A protein surface made of exposed strands and loops poses a mixed chemical problem. Its backbone groups need hydrogen-bond partners once water is displaced, its nonpolar side chains need a matching shape, and its charges must be paired or left in solvent. The site considered here, on a spore coat protein U domain-containing protein from Pseudomonadota, has all of these features, and the binder is a nanobody. Every structure and binding effect described is computed rather than measured, and may be mistaken.

Target sequence: MKALLIALLLFSGSAWADCSITPNQDFAVLDQDGGVNVQYLIECDEPTAATLQIDPGQMVLRSANNHEIPLSAALSGEALIDEVPIDVGDAPLLVTIEFRSVLSTSVRYKAAGVYSSSVRLDLNY

Starting nanobody: QVQLVESGGGMVQPGGSLRLSCAASGFTFSSYDMSWVRRAPGKGPEWVSTIDSEDGSTSYADSVKGRFTISRDNAKNTLYLQMNSLKPEDTALYYCATNITYYSRLGSHWGQGTQVTVSS

This is the structural model for those sequences.
């Protein structure tokens, strides 16, 4: 049959002028339970000590009618709850983040449709 | 000291195959995910493939899916990339890479790379 609930994830990175964060894909679509791995490449003009963070307010999928479904993120299998210290040296840093949602549980109480989140990975330094 | 040394690059015609190797030392190879990253002339780095250290699961960029196969031999501390059905757009310097945590800080390590050139 057709999927009653679709998750749309939009990926971006945010850094100041001397660094960049680039995801390997701009979006993903989930139509069942599970997740997607997104690879981010982080480069800086000079060696930089920094932290990575996703604003916790972005860890929710939201419909046009403001219904919400939780979204989780993990780095190397650990929940990405706090800022993660990193060192960006001469070589770019490759970070893989897994985004997951449990769509099947939510369908019982939620309207069908598209639920979305714009997920921005921030580099703080 | 972490060392990653890539080899196996070369010139090949479109449709050809190459097998890249990456010899690793200075860390516990079997404990870390390993990746291939490539840099085409005049372009920024592009992730190609990753292999998980625990369950051996693999992932690939859409541009190489179905043509490239990543593998590892933990007994030999060696990472491999089998590249089939090569295209001119695969021309790049190929690096193996891993992230290692020192003093609770995540840092990336890459080798010097091996050149792959696909040209008719």
């Amino acid at each position: 049959m057709k999927a009653l609930l679709i998750a749309l994830l939009l990926f971006s990175g945010s850094a100041w002028a001397d660094c960049s964060i680039t995801p390997n894909q701009d979006f993903a679509v989930l139509d069942q339970d599970g997740g997607v791995n997104v690879q981010y490449l982080i480069e800086c003009d000079e060696p930089t000590a920094a932290t990575l963070q996703i604003d916790p307010g972005q860890m929710v999928l939201r419909s046009a009618n403001n219904h919400e479904i939780p979204l989780s993120a993990a780095l190397s299998g650990e929940a990405l709850i706090d800022e993660v210290p990193i060192d960006v040296g001469d070589a770019p840093l490759l970070v893989t983040i897994e985004f997951r949602s449990v769509l099947s549980t939510s369908v019982r109480y939620k309207a069908a449709g598209v639920y979305s989140s714009s997920v921005r990975l921030d580099l703080n330094y | 000291q972490v060392q990653l040394v890539e080899s196996g690059g070369g010139m090949v015609q479109p449709g050809g195959s190459l097998r890249l190797s990456c010899a690793a030392s200075g860390f516990t190879f079997s404990s870390y995910d390993m990746s291939w990253v490539r840099r085409a002339p005049g372009k920024g780095p592009e992730w190609v493939s990753t292999i998980d250290s625990e369950d051996g699961s693999t992932s690939y960029a859409d541009s190489v899916k179905g043509r490239f196969t990543i593998s590892r031999d933990n007994a030999k501390n060696t990472l491999y990339l089998q590249m089939n059905s090569l295209k001119p757009e695969d021309t790049a310097l190929y690096y193996c890479a891993t992230n290692i945590t020192y003093y609770s800080r995540l840092g990336s390590h890459w080798g010097q790379g091996t050149q792959v050139t696909v040209s008719s």

Residues are numbered sequentially along each chain, not by an antibody scheme. In the starting model, the binder's third complementarity-determining loop, CDR3, runs along the target strand from Pro85 to Asp87, which it meets through Arg105 and Leu106. Binder Asn99 hydrogen-bonds to the backbone of target Leu94, and binder Ser108 and Trp110 to that of target Pro92. From the binder's framework, Pro45 rests against target Leu41, Glu43 and Pro92, and Trp47 against target Gln39 and Leu94. Each variant is built on the best design so far, the current lead, and compared with it.

For the D52S variant, the predicted binding affinity improves. Position 52 lies in the binder's CDR2, and neither aspartate nor serine holds a lasting contact with the target, so the contacts do not explain the gain. Removing a negative charge may ease the approach to an acidic target, but that is only an inference. Ser52 is carried forward.

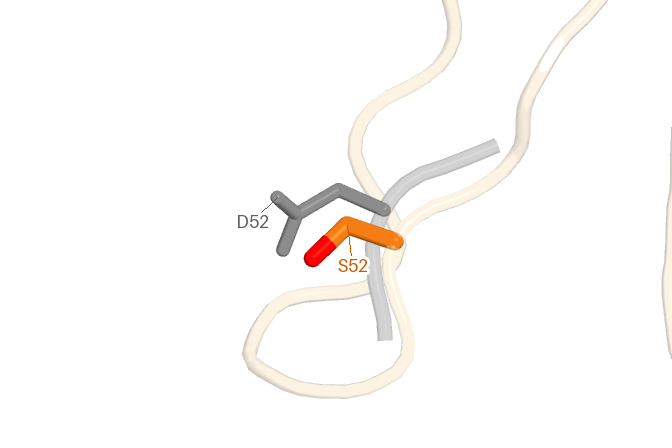
Close-up of D52S, with the old side chain gray and the new one orange; target residues, blue in the close-ups, are too distant to be drawn here. These views use one predicted model apiece and draw its polar contacts as dashes; the description keeps to bonds found in a majority of the models.

Predicted binding affinity following T50I turns out lower. Thr50, also in the binder's CDR2, only grazes target Leu94, and isoleucine instead brushes target Gln39 and Thr96. Elsewhere, binder Trp47 gains contact with target Asn24 and binder Ser108 a hydrogen bond to the backbone of target Ala91, yet these bring no net benefit. The edit may give up a useful hydroxyl without finding a snug nonpolar seat in return. Thr50 stays.

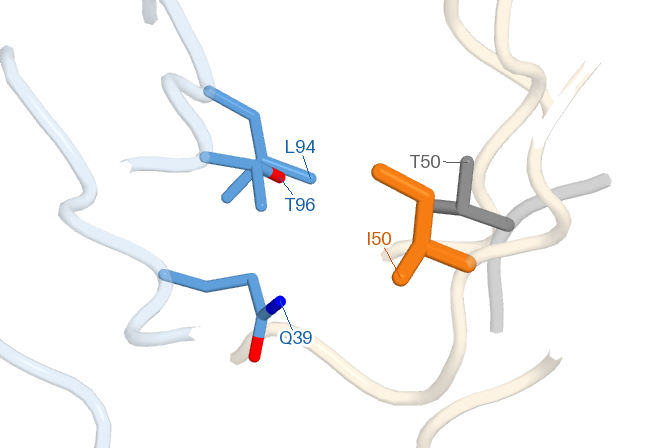
T50I, shown with target Gln39, Leu94 and Thr96.

The modelled effect of S35T with R105T on target engagement is a large reduction. In the current lead, Ser35 of CDR1 lightly touches target Leu94. Binder Arg105 does much more: it hydrogen-bonds to the backbone of target Ala50 and Ile86, lies against Pro85 and Asp87, and forms a salt bridge with that aspartate. The variant cannot be placed reliably on the target. Losing the arginine's contacts is a plausible cause, but the two edits cannot be separated here, and neither is kept.

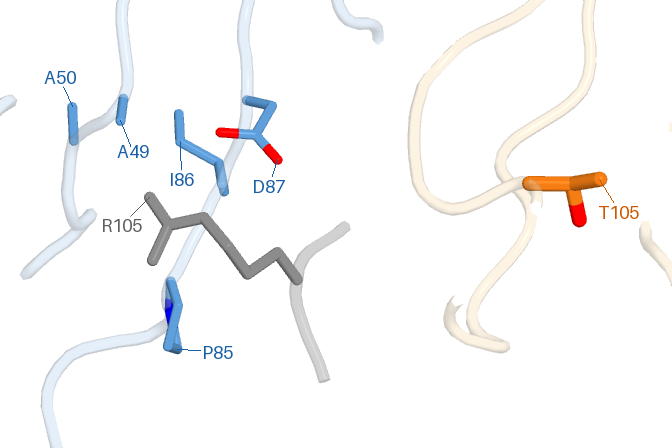
R105T laid onto the earlier design's pose, with target Ala49, Ala50, Pro85, Ile86 and Asp87.

For the R105K variant, the predicted affinity declines sharply. Lysine preserves the positive charge that pairs with target Asp87, yet no dependable bound arrangement emerges. Arginine ends in a flat guanidinium group that can donate hydrogen bonds in several directions, whereas lysine ends in a compact amine. Charge alone therefore seems insufficient at this CDR3 position, and the binder keeps Arg105.

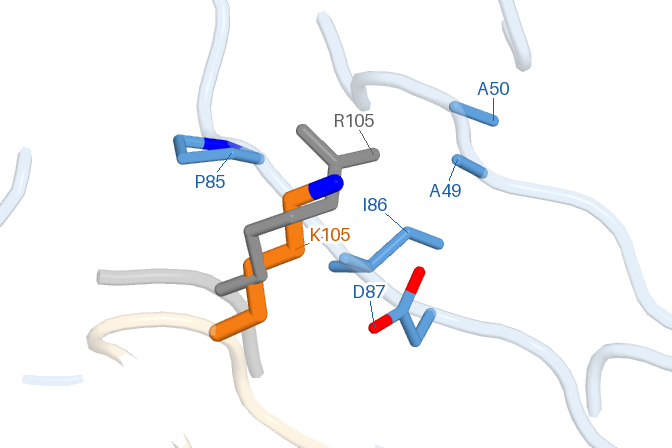
R105K beside target Ala49, Ala50 and Pro85 through Asp87.

Computed affinity following S35L and L106S turns out far lower. In the current lead, Leu106 exchanges backbone hydrogen bonds with target Pro85 and Asp87, much as neighboring strands do in a sheet, while its side chain leans on target Ile86. Serine could in principle make the same backbone bonds, but offers little nonpolar surface to shelter them. Leucine at binder position 35 meanwhile adds bulk near target Leu94. The model finds no convincing placement, and either edit could be responsible. Both are dropped.

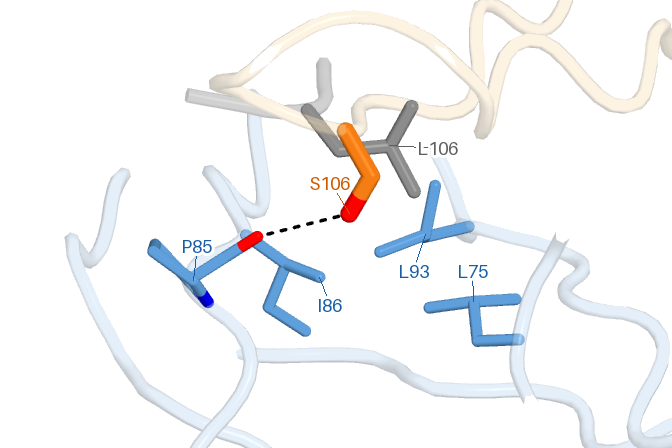
L106S, shown with target Leu75, Pro85, Ile86 and Leu93.

The effect of R105G on predicted engagement is a steep fall from the current lead. Glycine removes the side chain that pairs with target Asp87 and covers Pro85, and it also makes the CDR3 backbone more flexible. Either change could explain why the binder no longer has a well-defined position on the target. Arg105 is retained.

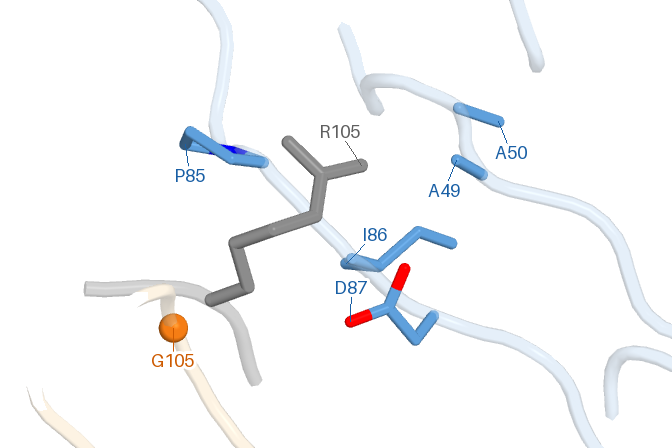
R105G superimposed on the earlier design's pose, near target Ala50, Pro85, Ile86 and Asp87.

For the S35V variant, the expected affinity drops steeply. This edit stands alone, so a change at binder position 35 is enough to leave the complex without a trustworthy model, even though serine only skims target Leu94. Valine is larger, branched and unable to hydrogen-bond through its side chain, so it may crowd its neighbors or remove a polar interaction within the nanobody. A faint target contact does not guarantee freedom to edit. Ser35 stays.

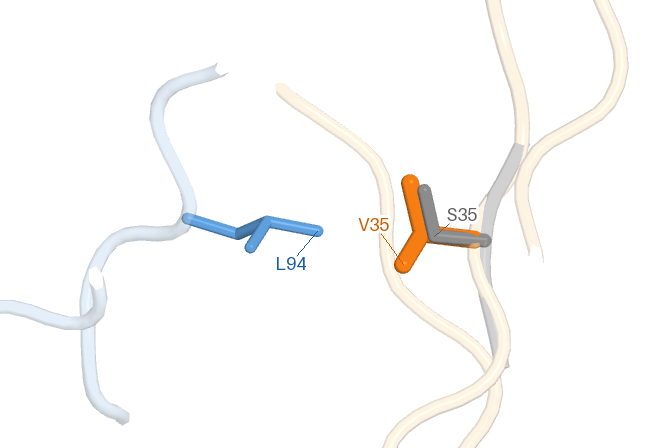
S35V laid onto the earlier design's pose, with target Leu94.

Predicted affinity following L106R turns out much lower. The binder's leucine sits against target Ile86 in the middle of the backbone pairing, and with arginine no reliable complex is obtained. A likely reading is that a long, charged side chain is costly to bury in these nonpolar surroundings. The current lead keeps Leu106.

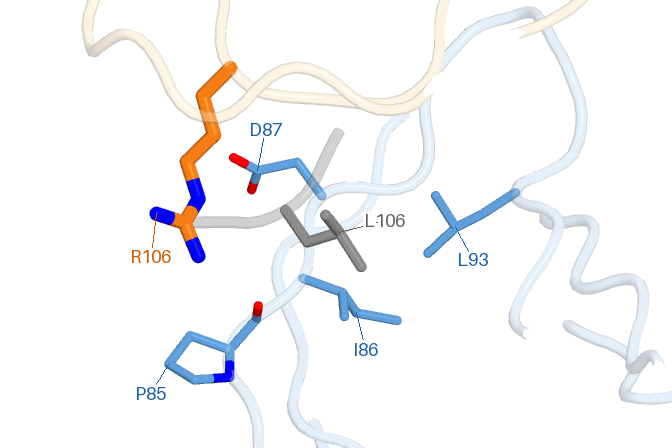
L106R placed on the earlier design's pose, with target Pro85, Ile86, Asp87 and Leu93.

The modelled effect of G107R on target engagement is an improvement over the current lead. Gly107 in CDR3 makes only glancing contact with target Asp87 and Leu93, while arginine forms a salt bridge with Asp87, which now has both binder Arg105 and Arg107 as partners. Arg105 loses its hydrogen bond to the backbone of target Ala50, but the new charge pair appears to outweigh that. Adjacent side chains in an extended segment point opposite ways, which may be why arginine suits position 107 and not 106. Arg107 is carried forward.

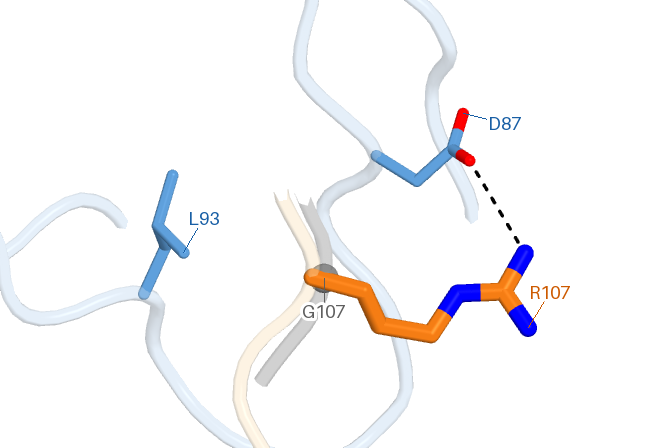
G107R, shown with target Asp87 and Leu93.

For the variant combining S104T and R105Q, the predicted affinity falls a long way. Binder Ser104, in CDR3, just reaches target Pro85, while Arg105 still bonds to the backbone of target Ile86 and pairs with Asp87. Glutamine can donate hydrogen bonds but is shorter and uncharged, and the variant has no credible docked position. The earlier single edits make position 105 the likelier cause, although a cost from threonine cannot be excluded. Neither edit is kept.

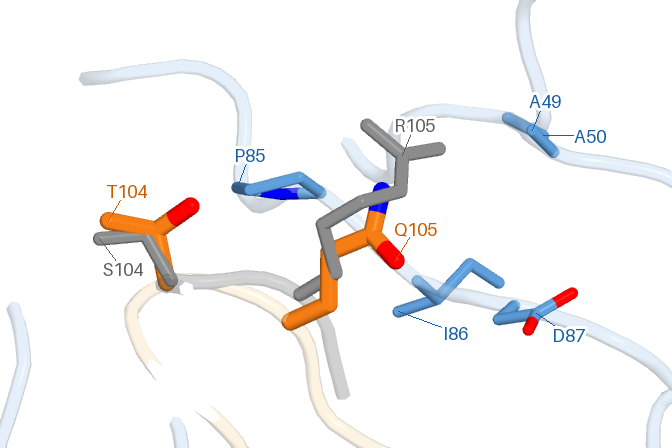
R105Q and S104T, with target Ala49, Ala50, Pro85, Ile86 and Asp87.

Computed affinity following R105Y turns out far lower. Here the new contacts can be read: tyrosine lies against target Pro85, Ile86 and Asp87, but both the salt bridge to Asp87 and the hydrogen bond to the Ile86 backbone are gone. Covering the same strand apparently cannot replace arginine's polar interactions. Arg105 remains.

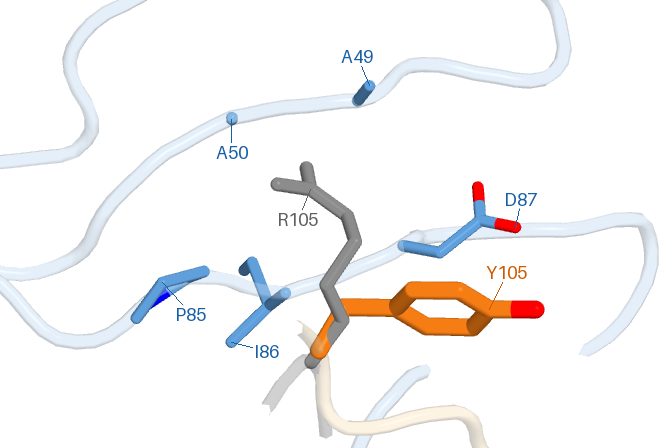
R105Y beside target Ala49, Ala50 and Pro85 through Asp87.

The effect of S108I on predicted engagement is a large loss. In the current lead, Ser108 of CDR3 nestles against target Leu93 and hydrogen-bonds to the backbone of target Leu94. With isoleucine, the model cannot settle on a binding mode. Although the neighboring target side chains are nonpolar, this spot probably needs a small residue that can approach the backbone and bond to it. Ser108 stays.

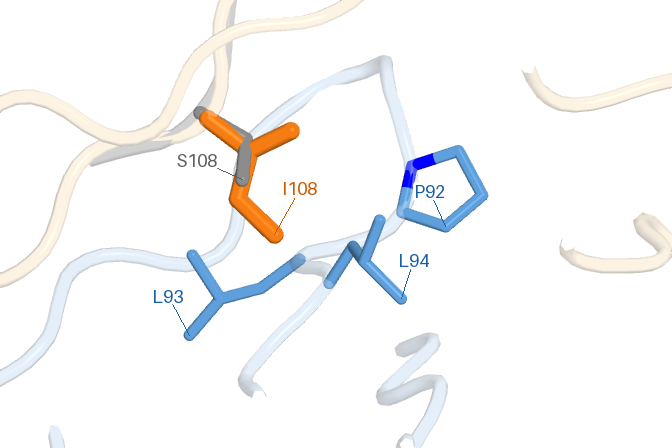
S108I laid onto the earlier design's pose, with target Pro92, Leu93 and Leu94.

For the variant pairing N99S with L106I, the predicted affinity improves. Both edits lie in CDR3. Ser99 keeps the hydrogen bond that asparagine makes to the backbone of target Leu94, using a smaller residue. Ile106 preserves the backbone pairing with target Pro85 and Asp87, but its side chain shifts from target Ile86 to Leu75 and Val84. Binder Trp47 also gains contact with target Asn24. A closer fit at either position could account for the result, so this comparison credits neither alone. Both edits are carried forward.

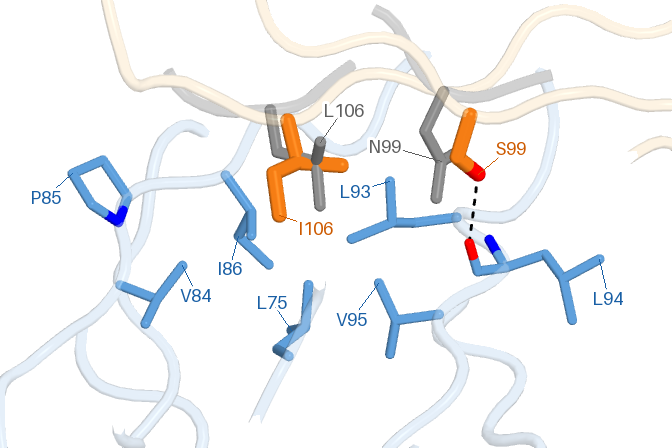
L106I and N99S, with target residues including Leu75, Val84, Ile86 and Leu94.

Expected affinity following S104G and I106L is essentially unchanged. Glycine at binder position 104 grazes target Pro85 just as serine does. The restored Leu106 maintains the backbone pairing and settles against target Leu75, Ile86 and Leu93, giving up Val84. Unless the edits offset each other, this nonpolar patch accepts either leucine or isoleucine. The current lead keeps Ser104 and Ile106.

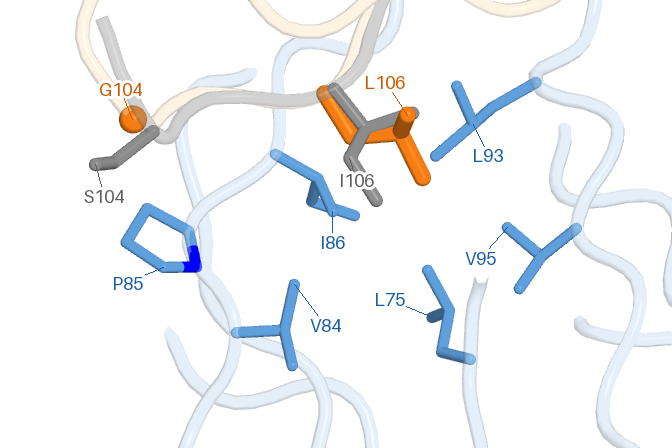
I106L and S104G, with target residues including Leu75, Val84, Pro85, Ile86 and Leu93.

With I106L and R107G together, modelled target engagement is comparable to the current lead. Binder Leu106 contacts target Leu75 and Ile86 with its backbone bonds intact, while Gly107 gives up the salt bridge and only brushes target Asp87 and Leu93. That bridge, helpful earlier, thus seems dispensable in this setting. The variant differs from the earlier D52S lead only by Ser99, which indirectly suggests that this serine is useful in its own right. Neither reversal is adopted.

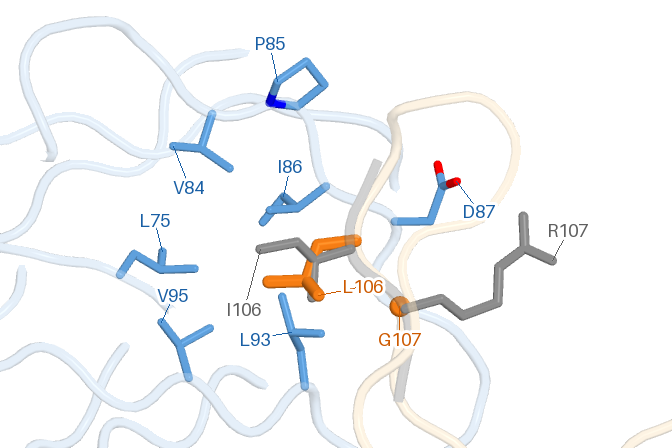
I106L and R107G, with target residues including Leu75, Val84, Ile86, Asp87 and Leu93.

For the S35I variant, the predicted affinity declines severely. Binder Ser35 still has only marginal contact with target Leu94, yet isoleucine, like valine, leaves the nanobody without a reliable placement. Every replacement tried here is larger than serine, which is consistent with a shortage of room, though the target contacts alone do not show it. Ser35 is retained.

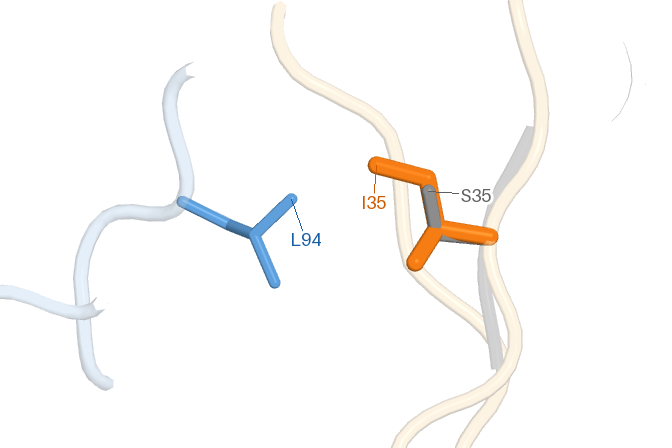
S35I, shown with target Leu94.

Computed affinity following S104Y turns out about the same. Tyrosine, like serine, makes only passing contact with target Pro85, so its ring presumably points away from the interface. Together with the variant carrying glycine here, this suggests that binder position 104 tolerates a wide range of sizes. Ser104 stays.

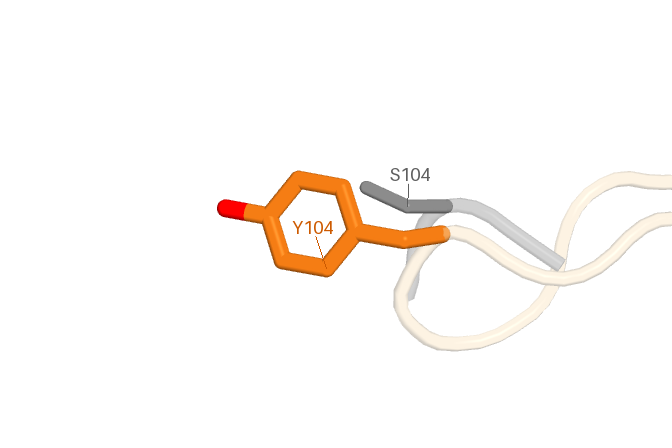
Close-up of S104Y, with no target residue near enough to be drawn.

The best design overall carries D52S, N99S, L106I and G107R. It is predicted to bind far better than the starting nanobody, and its interface is modelled with confidence.

Final nanobody: QVQLVESGGGMVQPGGSLRLSCAASGFTFSSYDMSWVRRAPGKGPEWVSTISSEDGSTSYADSVKGRFTISRDNAKNTLYLQMNSLKPEDTALYYCATSITYYSRIRSHWGQGTQVTVSS

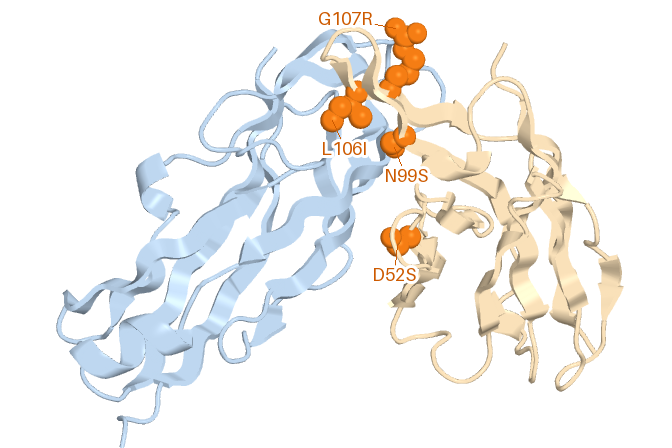
The whole final complex, with the target pale blue, the binder pale orange and the side chains that differ from the start as orange spheres.

The predictions favor a binder whose CDR3 pairs with the target's backbone from Pro85 to Asp87. Binder position 105 calls for arginine, which combines a salt bridge to target Asp87 with a hydrogen bond to the Ile86 backbone. Position 106 needs a branched nonpolar side chain, isoleucine or leucine, for the patch around target Leu75, while arginine at 107 offers a helpful but apparently optional charge pair. Serines at binder positions 99 and 108 suit the approach to the backbone of target Leu94, and serine is preferred to aspartate at 52.

The binder's framework completes the modelled interface, although no variant tests it. Pro45, Trp47 and Trp110 cover the target surface around Leu41, Pro92 and Leu94, and binder Arg39 forms a salt bridge with target Glu43. Within the binder, the predictions argue against replacing Arg105, even with lysine, against polar or charged side chains at 106, against isoleucine at 50 or 108, and against added bulk at 35.